Client: What surface of the target does this binder cover?

Consultant: A largely hydrophobic stretch of helices, edged with charged residues, on Mediator of RNA polymerase II transcription subunit 11. All structures and outcomes here are computed predictions assessed at the interface, not measurements.

Client: Here is the target: MTSPTENRLKQLESIENDIANVVLNAGRAVSELSEEKPNEHLTEHYTRQFLKTLEKVEKSLTEQINYLSQVATGQPHEGSSYSAQKDAQMAIHRQDHIKSELNELKTICES

And the starting 78-residue minibinder: SNLLRNGVRELRAIARRVKSPRNKRAIEIIADILQYLKDMVDSVGRNARGDPEAKRELEESKSKAREAVEEAEEVRAQ

This is the structural model for those sequences.
Amino acid sequence: MTSPTENRLKQLESIENDIANVVLNAGRAVSELSEEKPNEHLTEHYTRQFLKTLEKVEKSLTEQINYLSQVATGQPHEGSSYSAQKDAQMAIHRQDHIKSELNELKTICES
Amino acid sequence: SNLLRNGVRELRAIARRVKSPRNKRAIEIIADILQYLKDMVDSVGRNARGDPEAKRELEESKSKAREAVEEAEEVRAQ
């Protein structure tokens, strides 16, 4: 018997910690990419670490987005259901954009 | 969050100075992904933190975390 509200905040804390790792890995990848003569092996390594950490965050956020969509459609006593519906739709569009950008980044790293 | 917003701003500034088109595009992609992540986290966080029960539980967790840090510091100082 675990409260969905209790799990949401714990999951948000975990997501925030993982985001700090995503930012760290992004900084390492960008530092190498911005060098005059970037090392291809190090660039691939740091970019792959960024992608790996980001995929973990995306999975955790998907669970939160699904909950938000459930609240937007199934909670008649919530006074702000329109705001939740708007947030859910925007989050889904952002997920699609992230997936497209990830595919392009993977292509760049493999070439 | 401020960490993501500042990071996106810095990455885009770096991308403007990078001459390699391939590396410039890779940095821009990373910045775009972080921007989308920020928007998603802000939306989910706004909803969760607006819930009174979730807000109360977060404050309890922060208080317990502060107590745990204080206890660890006391043990270490002994």
């Amino acid at each position: 018997m675990t409260s969905p509200t209790e799990n949401r905040l714990k999951q948000l804390e975990s997501i925030e910690n993982d985001i700090a790792n995503v930012v760290l890995n992004a900084g390492r990848a960008v530092s190498e990419l911005s060098e005059e003569k970037p090392n291809e092996h190090l660039t691939e390594h740091y970019t792959r670490q960024f992608l790996k950490t980001l995929e973990k965050v995306e999975k955790s956020l998907t669970e939160q987005i699904n909950y938000l969509s459930q609240v937007a459609t199934g909670q008649p006593h919530e006074g702000s259901s329109y705001s939740a519906q708007k947030d859910a739709q925007m989050a889904i569009h952002r997920q699609d954009h992230i997936k497209s950008e990830l595919n392009e980044l993977k292509t760049i790293c493999e070439s | 969050s401020n960490l993501l917003r500042n990071g996106v701003r810095e990455l885009r500034a770096i991308a403007r100075r990078v001459k390699s088109p391939r590396n410039k595009r890779a940095i821009e992609i990373i910045a775009d992904i972080l921007q989308y992540l920020k928007d998603m986290v802000d939306s989910v966080g706004r909803n969760a933190r607006g819930d009174p029960e979730a807000k109360r539980e977060l404050e309890e967790s922060k208080s317990k975390a502060r107590e745990a840090v204080e206890e660890a510091e006391e043990v270490r100082a002994q």

What happens with p.Arg22Glu and p.Ile29Lys in the binder?

Consultant: The design ranks lower than the start. In helix 2, binder Arg22 originally hydrogen-bonds to the backbone of target Ile108, while binder Ile29 rests against target Glu101, Glu104 and Leu105. The new charges may disturb this patch, but the variant has no reliable placement.

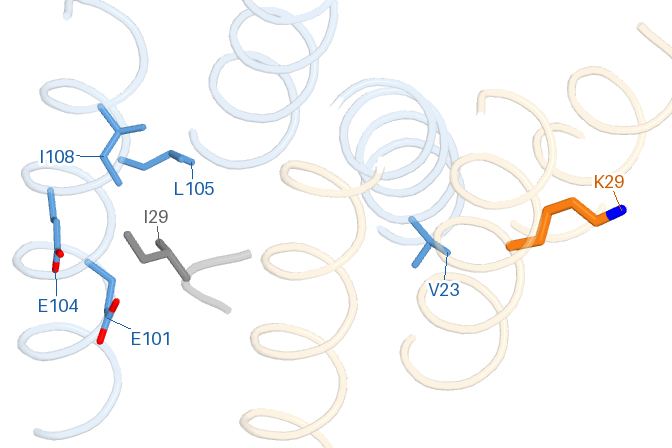
Binder p.Ile29Lys overlaid on the starting pose, with the old side chain gray, the new orange, and target residues including Glu101, Glu104 and Leu105 blue. The close-ups each come from a single predicted structure, whose polar contacts are dashed; only those that persist from model to model count as bonds in the text.

Client: And p.Leu37Trp with p.Ser43His?

Consultant: The pair is predicted to be harmful. On helix 2, binder Leu37 meets target Val57 and Leu61, and binder Ser43 meets target Asp87. Larger rings may crowd these sites, though the new arrangement is uncertain.

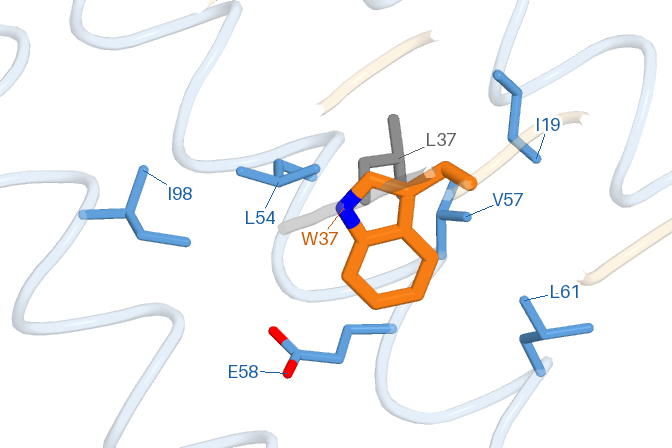
Binder p.Leu37Trp with target Leu54, Val57 and Leu61.

Client: What about p.Ile30Asn alone?

Consultant: It is computed to be unfavorable. Binder Ile30, in helix 2, lies against target Val30 and Phe50. Asparagine leaves no dependable pose, plausibly because a polar amide suits this greasy patch poorly.

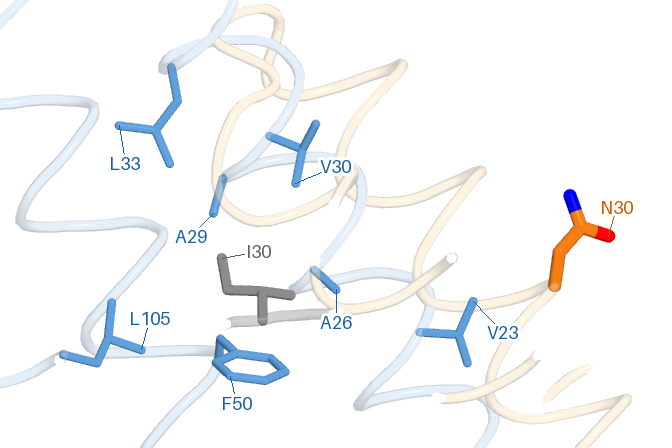
Binder p.Ile30Asn overlaid on the starting pose, with target Val30 and Phe50.

Client: How do p.Tyr36Ser and p.Met40Trp fare?

Consultant: They give a poorer predicted binder. In helix 2, binder Tyr36 covers target His97 and Ile98, while binder Met40 nestles among target Leu61, Ala91, Arg94 and Gln95. Removing one ring and adding another elsewhere may spoil the fit, but the new contacts are unclear.

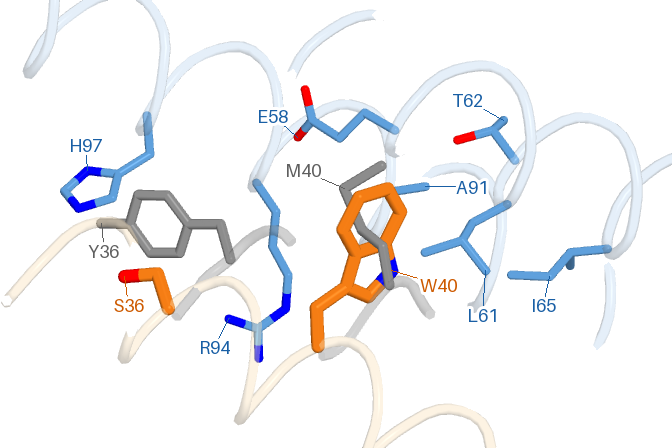
Binder p.Tyr36Ser and p.Met40Trp with target Leu61, Arg94 and His97.

Client: And p.Leu11Lys?

Consultant: It is predicted to be harmless, ranking about level, so the start remains the parent, the design being built on. Like leucine, this helix 1 lysine touches target Val30, perhaps through its hydrocarbon stem. The binder shifts, bringing its Ile30 against target Ala26 but losing a salt bridge to target Arg94.

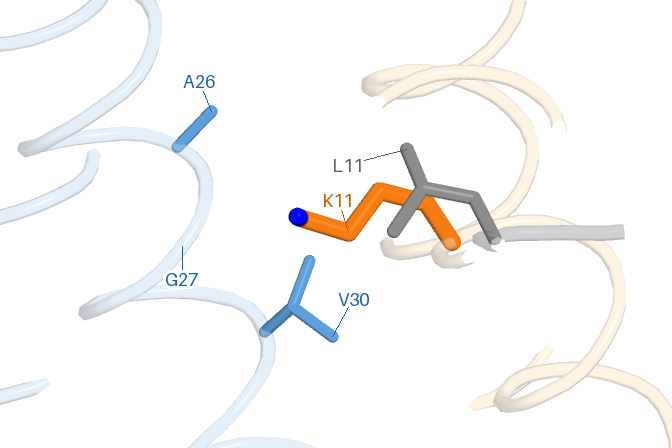
Binder p.Leu11Lys with target Ala26, Gly27 and Val30.

Client: What about p.Leu11Ile with p.Leu58Phe?

Consultant: This design ranks far higher and becomes the parent. Binder Ile11 keeps the contact with target Val30. In helix 3, binder Leu58 only grazes target Leu9, whereas phenylalanine, in a different binding pose, lies against target Leu61, Thr62 and Ile65. The ring may anchor that pose, although neither substitution is isolated.

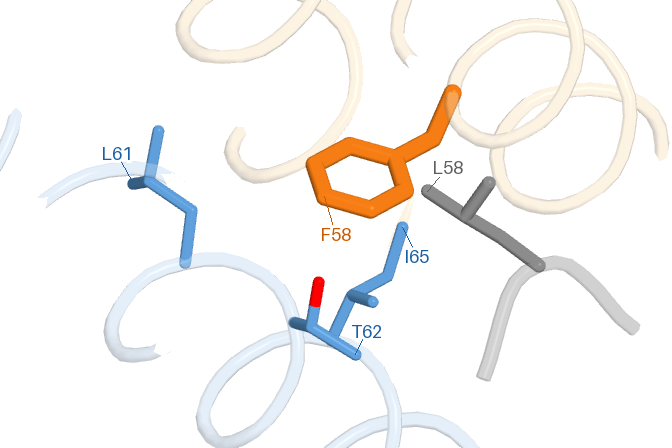
Binder p.Leu58Phe with target Leu61, Thr62 and Ile65, the old binder overlaid on the new pose.

Client: Then p.Leu3Phe with p.Phe58Leu?

Consultant: That is a much poorer predicted binder. The parent's Leu3, in helix 1, spans target Val23, Leu102 and Lys106; phenylalanine keeps only Val23. Binder Leu58 makes no lasting contact, and the pose moves, consistent with losing an anchor.

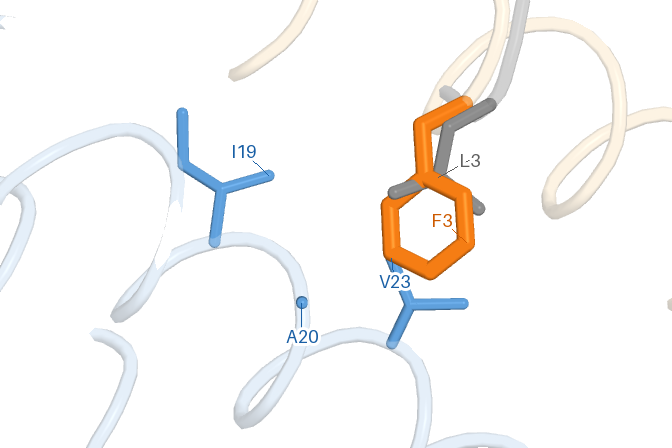
Binder p.Leu3Phe with target Ile19, Ala20 and Val23, the parent overlaid on the new pose.

Client: And p.Leu3Val with p.Ile33Val?

Consultant: Together they are computed to be unfavorable. Binder Val3 retains only target Leu102, while binder Val33, in helix 2, still meets target Phe50 and Leu54. Shorter reach at binder position 3 is a possible cause.

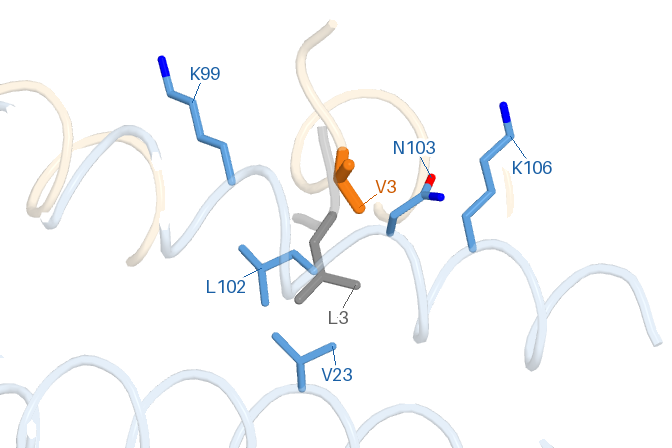
Binder p.Leu3Val with target Val23, Leu102 and Lys106.

Client: What do p.Gly7Tyr and p.Asn23Leu do?

Consultant: They are predicted to be very harmful. Binder Tyr7, in helix 1, reaches target Val23 and Leu102, where glycine has no stable contact. But replacing binder Asn23, in helix 2, removes a hydrogen bond to the backbone of target Leu33, and the pose shifts. Added bulk or the missing bond could be responsible.

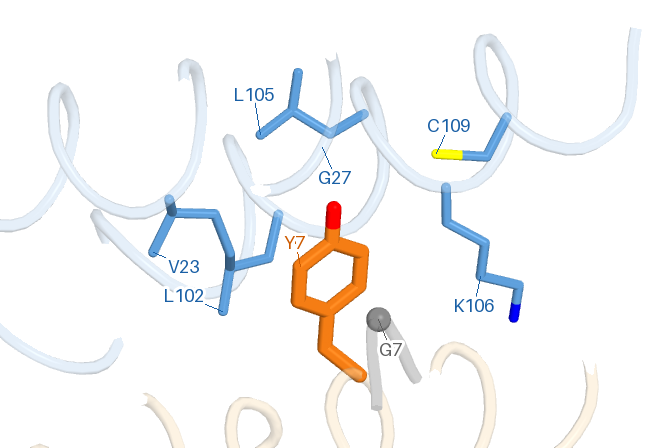
Binder p.Gly7Tyr with target Val23, Leu102 and Leu105.

Client: How about p.Ala48Val with p.Phe58Trp?

Consultant: The design ranks far lower. Binder Ala48, in helix 2, sits against target Ile92; valine merely brushes target Leu12 in a shifted pose. Binder Trp58 leaves phenylalanine's patch and only skims target Glu16. Either site may lack room for a larger residue.

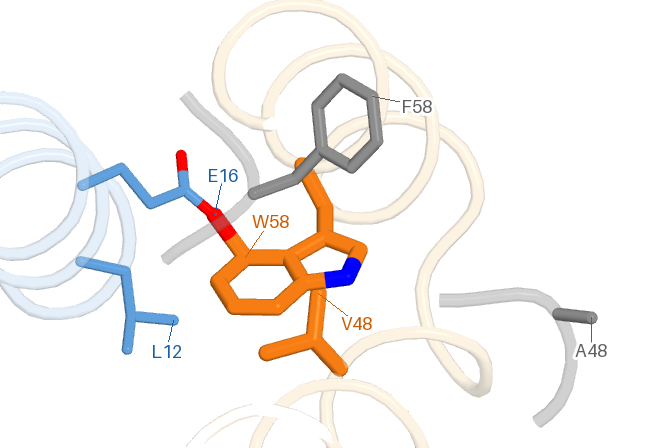
Binder p.Ala48Val and p.Phe58Trp with target Leu12 and Glu16, the parent overlaid on the new pose.

Client: And p.Leu3Ala with p.Ile11Leu?

Consultant: It is a poorer predicted binder. Binder Ala3 trades leucine's partners for target Lys99, while binder Leu11 still meets target Val30. This again suggests that leucine's reach matters at binder position 3, without isolating it.

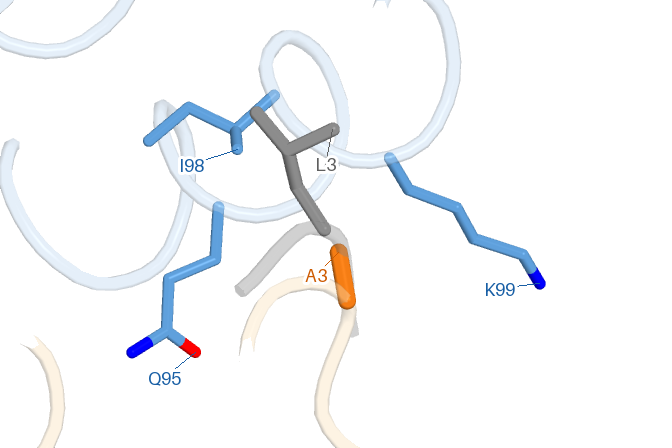
Binder p.Leu3Ala with target Gln95, Ile98 and Lys99, the parent overlaid on the new pose.

Client: What about p.Asn2Glu?

Consultant: It is predicted to be harmful. Binder Asn2, early in helix 1, lightly touches target Lys99 and Asn103, and glutamate finds no consistent partner. The contacts do not explain the drop.

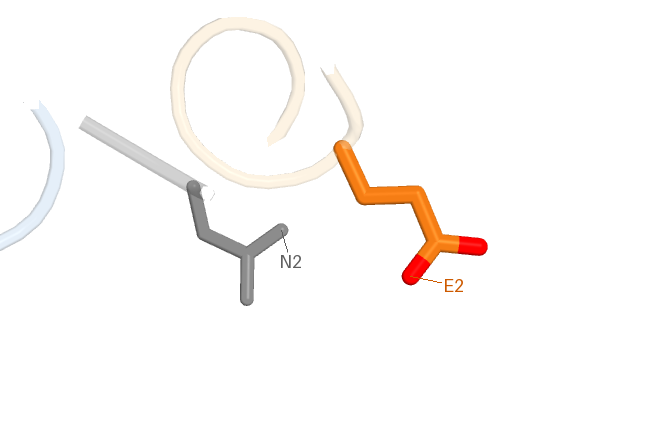
Binder p.Asn2Glu, the parent overlaid on the new pose, with no target residue near enough to draw.

Client: And p.Asn47Ala?

Consultant: It is predicted to be helpful and is carried forward. Binder Asn47, in helix 2, touches target Ile65 and hydrogen-bonds to target Ser69; alanine instead rests against target Leu68. A small nonpolar group seems to suit this spot better, even at the cost of that bond.

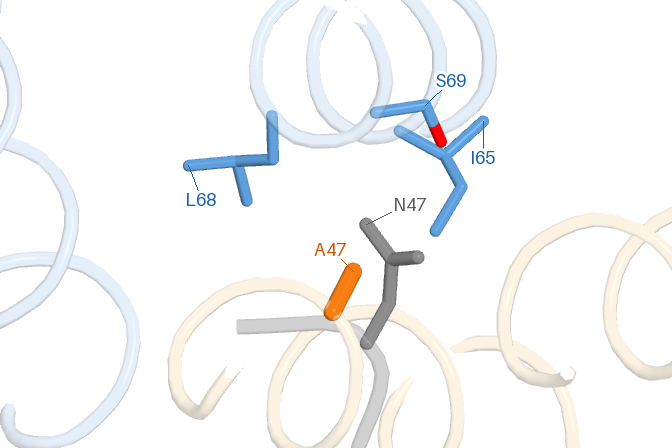
Binder p.Asn47Ala with target Ile65, Leu68 and Ser69.

Client: What of p.Met40Asn with p.Phe58Tyr?

Consultant: They are computed to be strongly unfavorable. Binder Met40 now lies along target Glu58 and Leu61, whereas asparagine scarcely reaches the latter. Binder Tyr58 loses phenylalanine's contacts as the pose shifts. Both substitutions add polarity around target Leu61, which may be costly to bury.

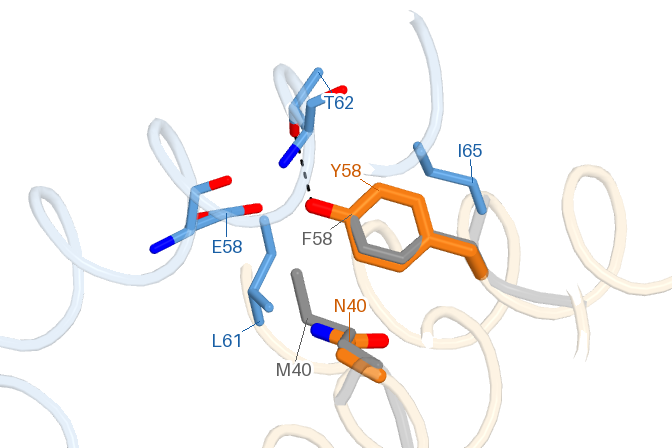
Binder p.Met40Asn and p.Phe58Tyr with target Glu58, Leu61 and Ile65, the parent overlaid on the new pose.

Client: And p.Val41Ile with p.Glu73Arg?

Consultant: This design ranks lower. Binder position 41, in helix 2, exchanges target Gln95 and Ile98 for target Ile19. Binder position 73, in helix 3, only grazes target Leu51 either way. The contacts offer no clear cause.

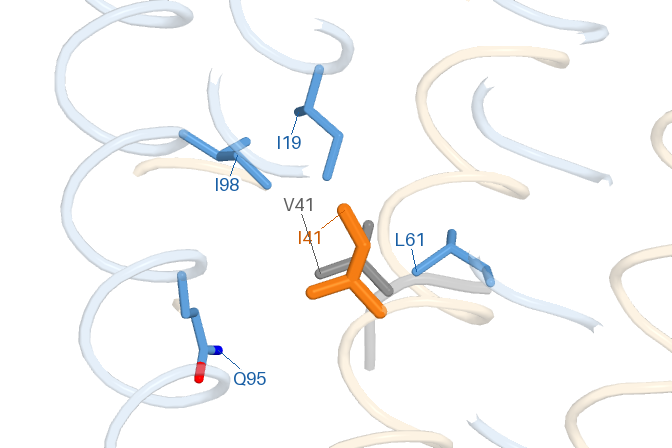
Binder p.Val41Ile with target Ile19, Gln95 and Ile98.

Client: How do p.Gly7Ala and p.Ala72Leu fare?

Consultant: They give a better predicted binder, and both are kept. Neither original residue holds a contact. Binder Ala7 brushes target Val23, and binder Leu72, in helix 3, settles against target Leu51. Extra hydrophobic coverage and alanine's preference for helices could both contribute.

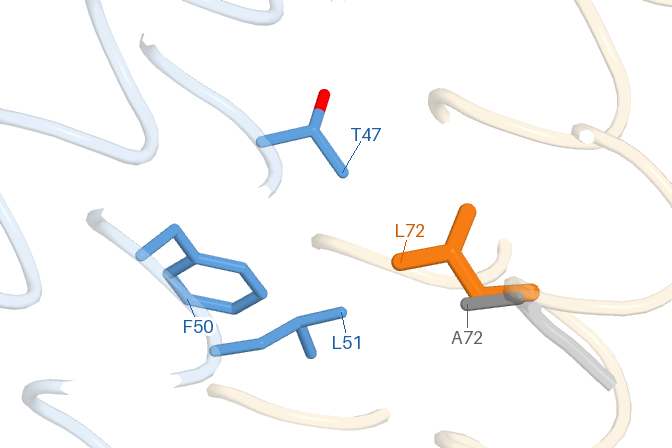
Binder p.Ala72Leu with target Thr47, Phe50 and Leu51.

Client: Which design ranks highest overall?

Consultant: The one carrying p.Gly7Ala, p.Leu11Ile, p.Asn47Ala, p.Leu58Phe and p.Ala72Leu. It ranks far above the start, with a confidently predicted interface. Its sequence is: SNLLRNAVREIRAIARRVKSPRNKRAIEIIADILQYLKDMVDSVGRAARGDPEAKREFEESKSKAREAVEELEEVRAQ

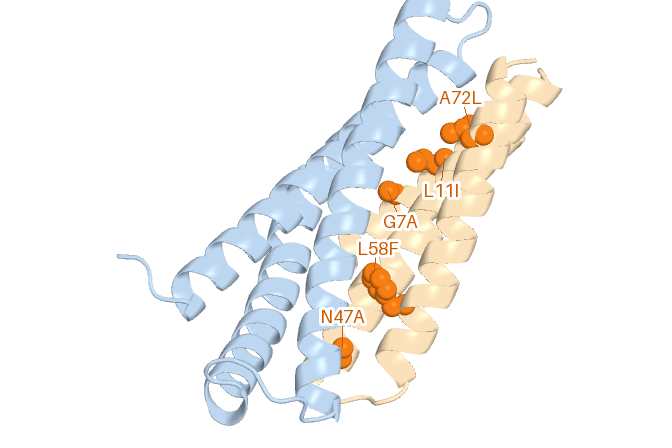
The whole final complex, target pale blue and binder pale orange, with side chains that differ from the start as orange spheres.

Client: So what does this target want from a binder?

Consultant: The predictions favor closely fitted nonpolar side chains on all three binder helices. These include Phe58 against target Leu61, Thr62 and Ile65; Leu3 across target Val23 and Leu102; Ile30 on target Val30 and Phe50; Met40 beside target Leu61; and Leu72 on target Leu51. Alanines at binder positions 47 and 48 suit the surface near target Leu68. Alongside, binder Lys62 and Arg66 form salt bridges with target Glu58.

They disfavor asparagine at binder position 30 and glutamate at 2. Designs that resize binder Leu3, or replace its Phe58 with leucine, tryptophan or tyrosine, also rank lower, though that evidence comes from paired substitutions. Overall, the predictions favor matching each hydrophobic patch in size and avoiding extra bulk or polarity where the fit is already close.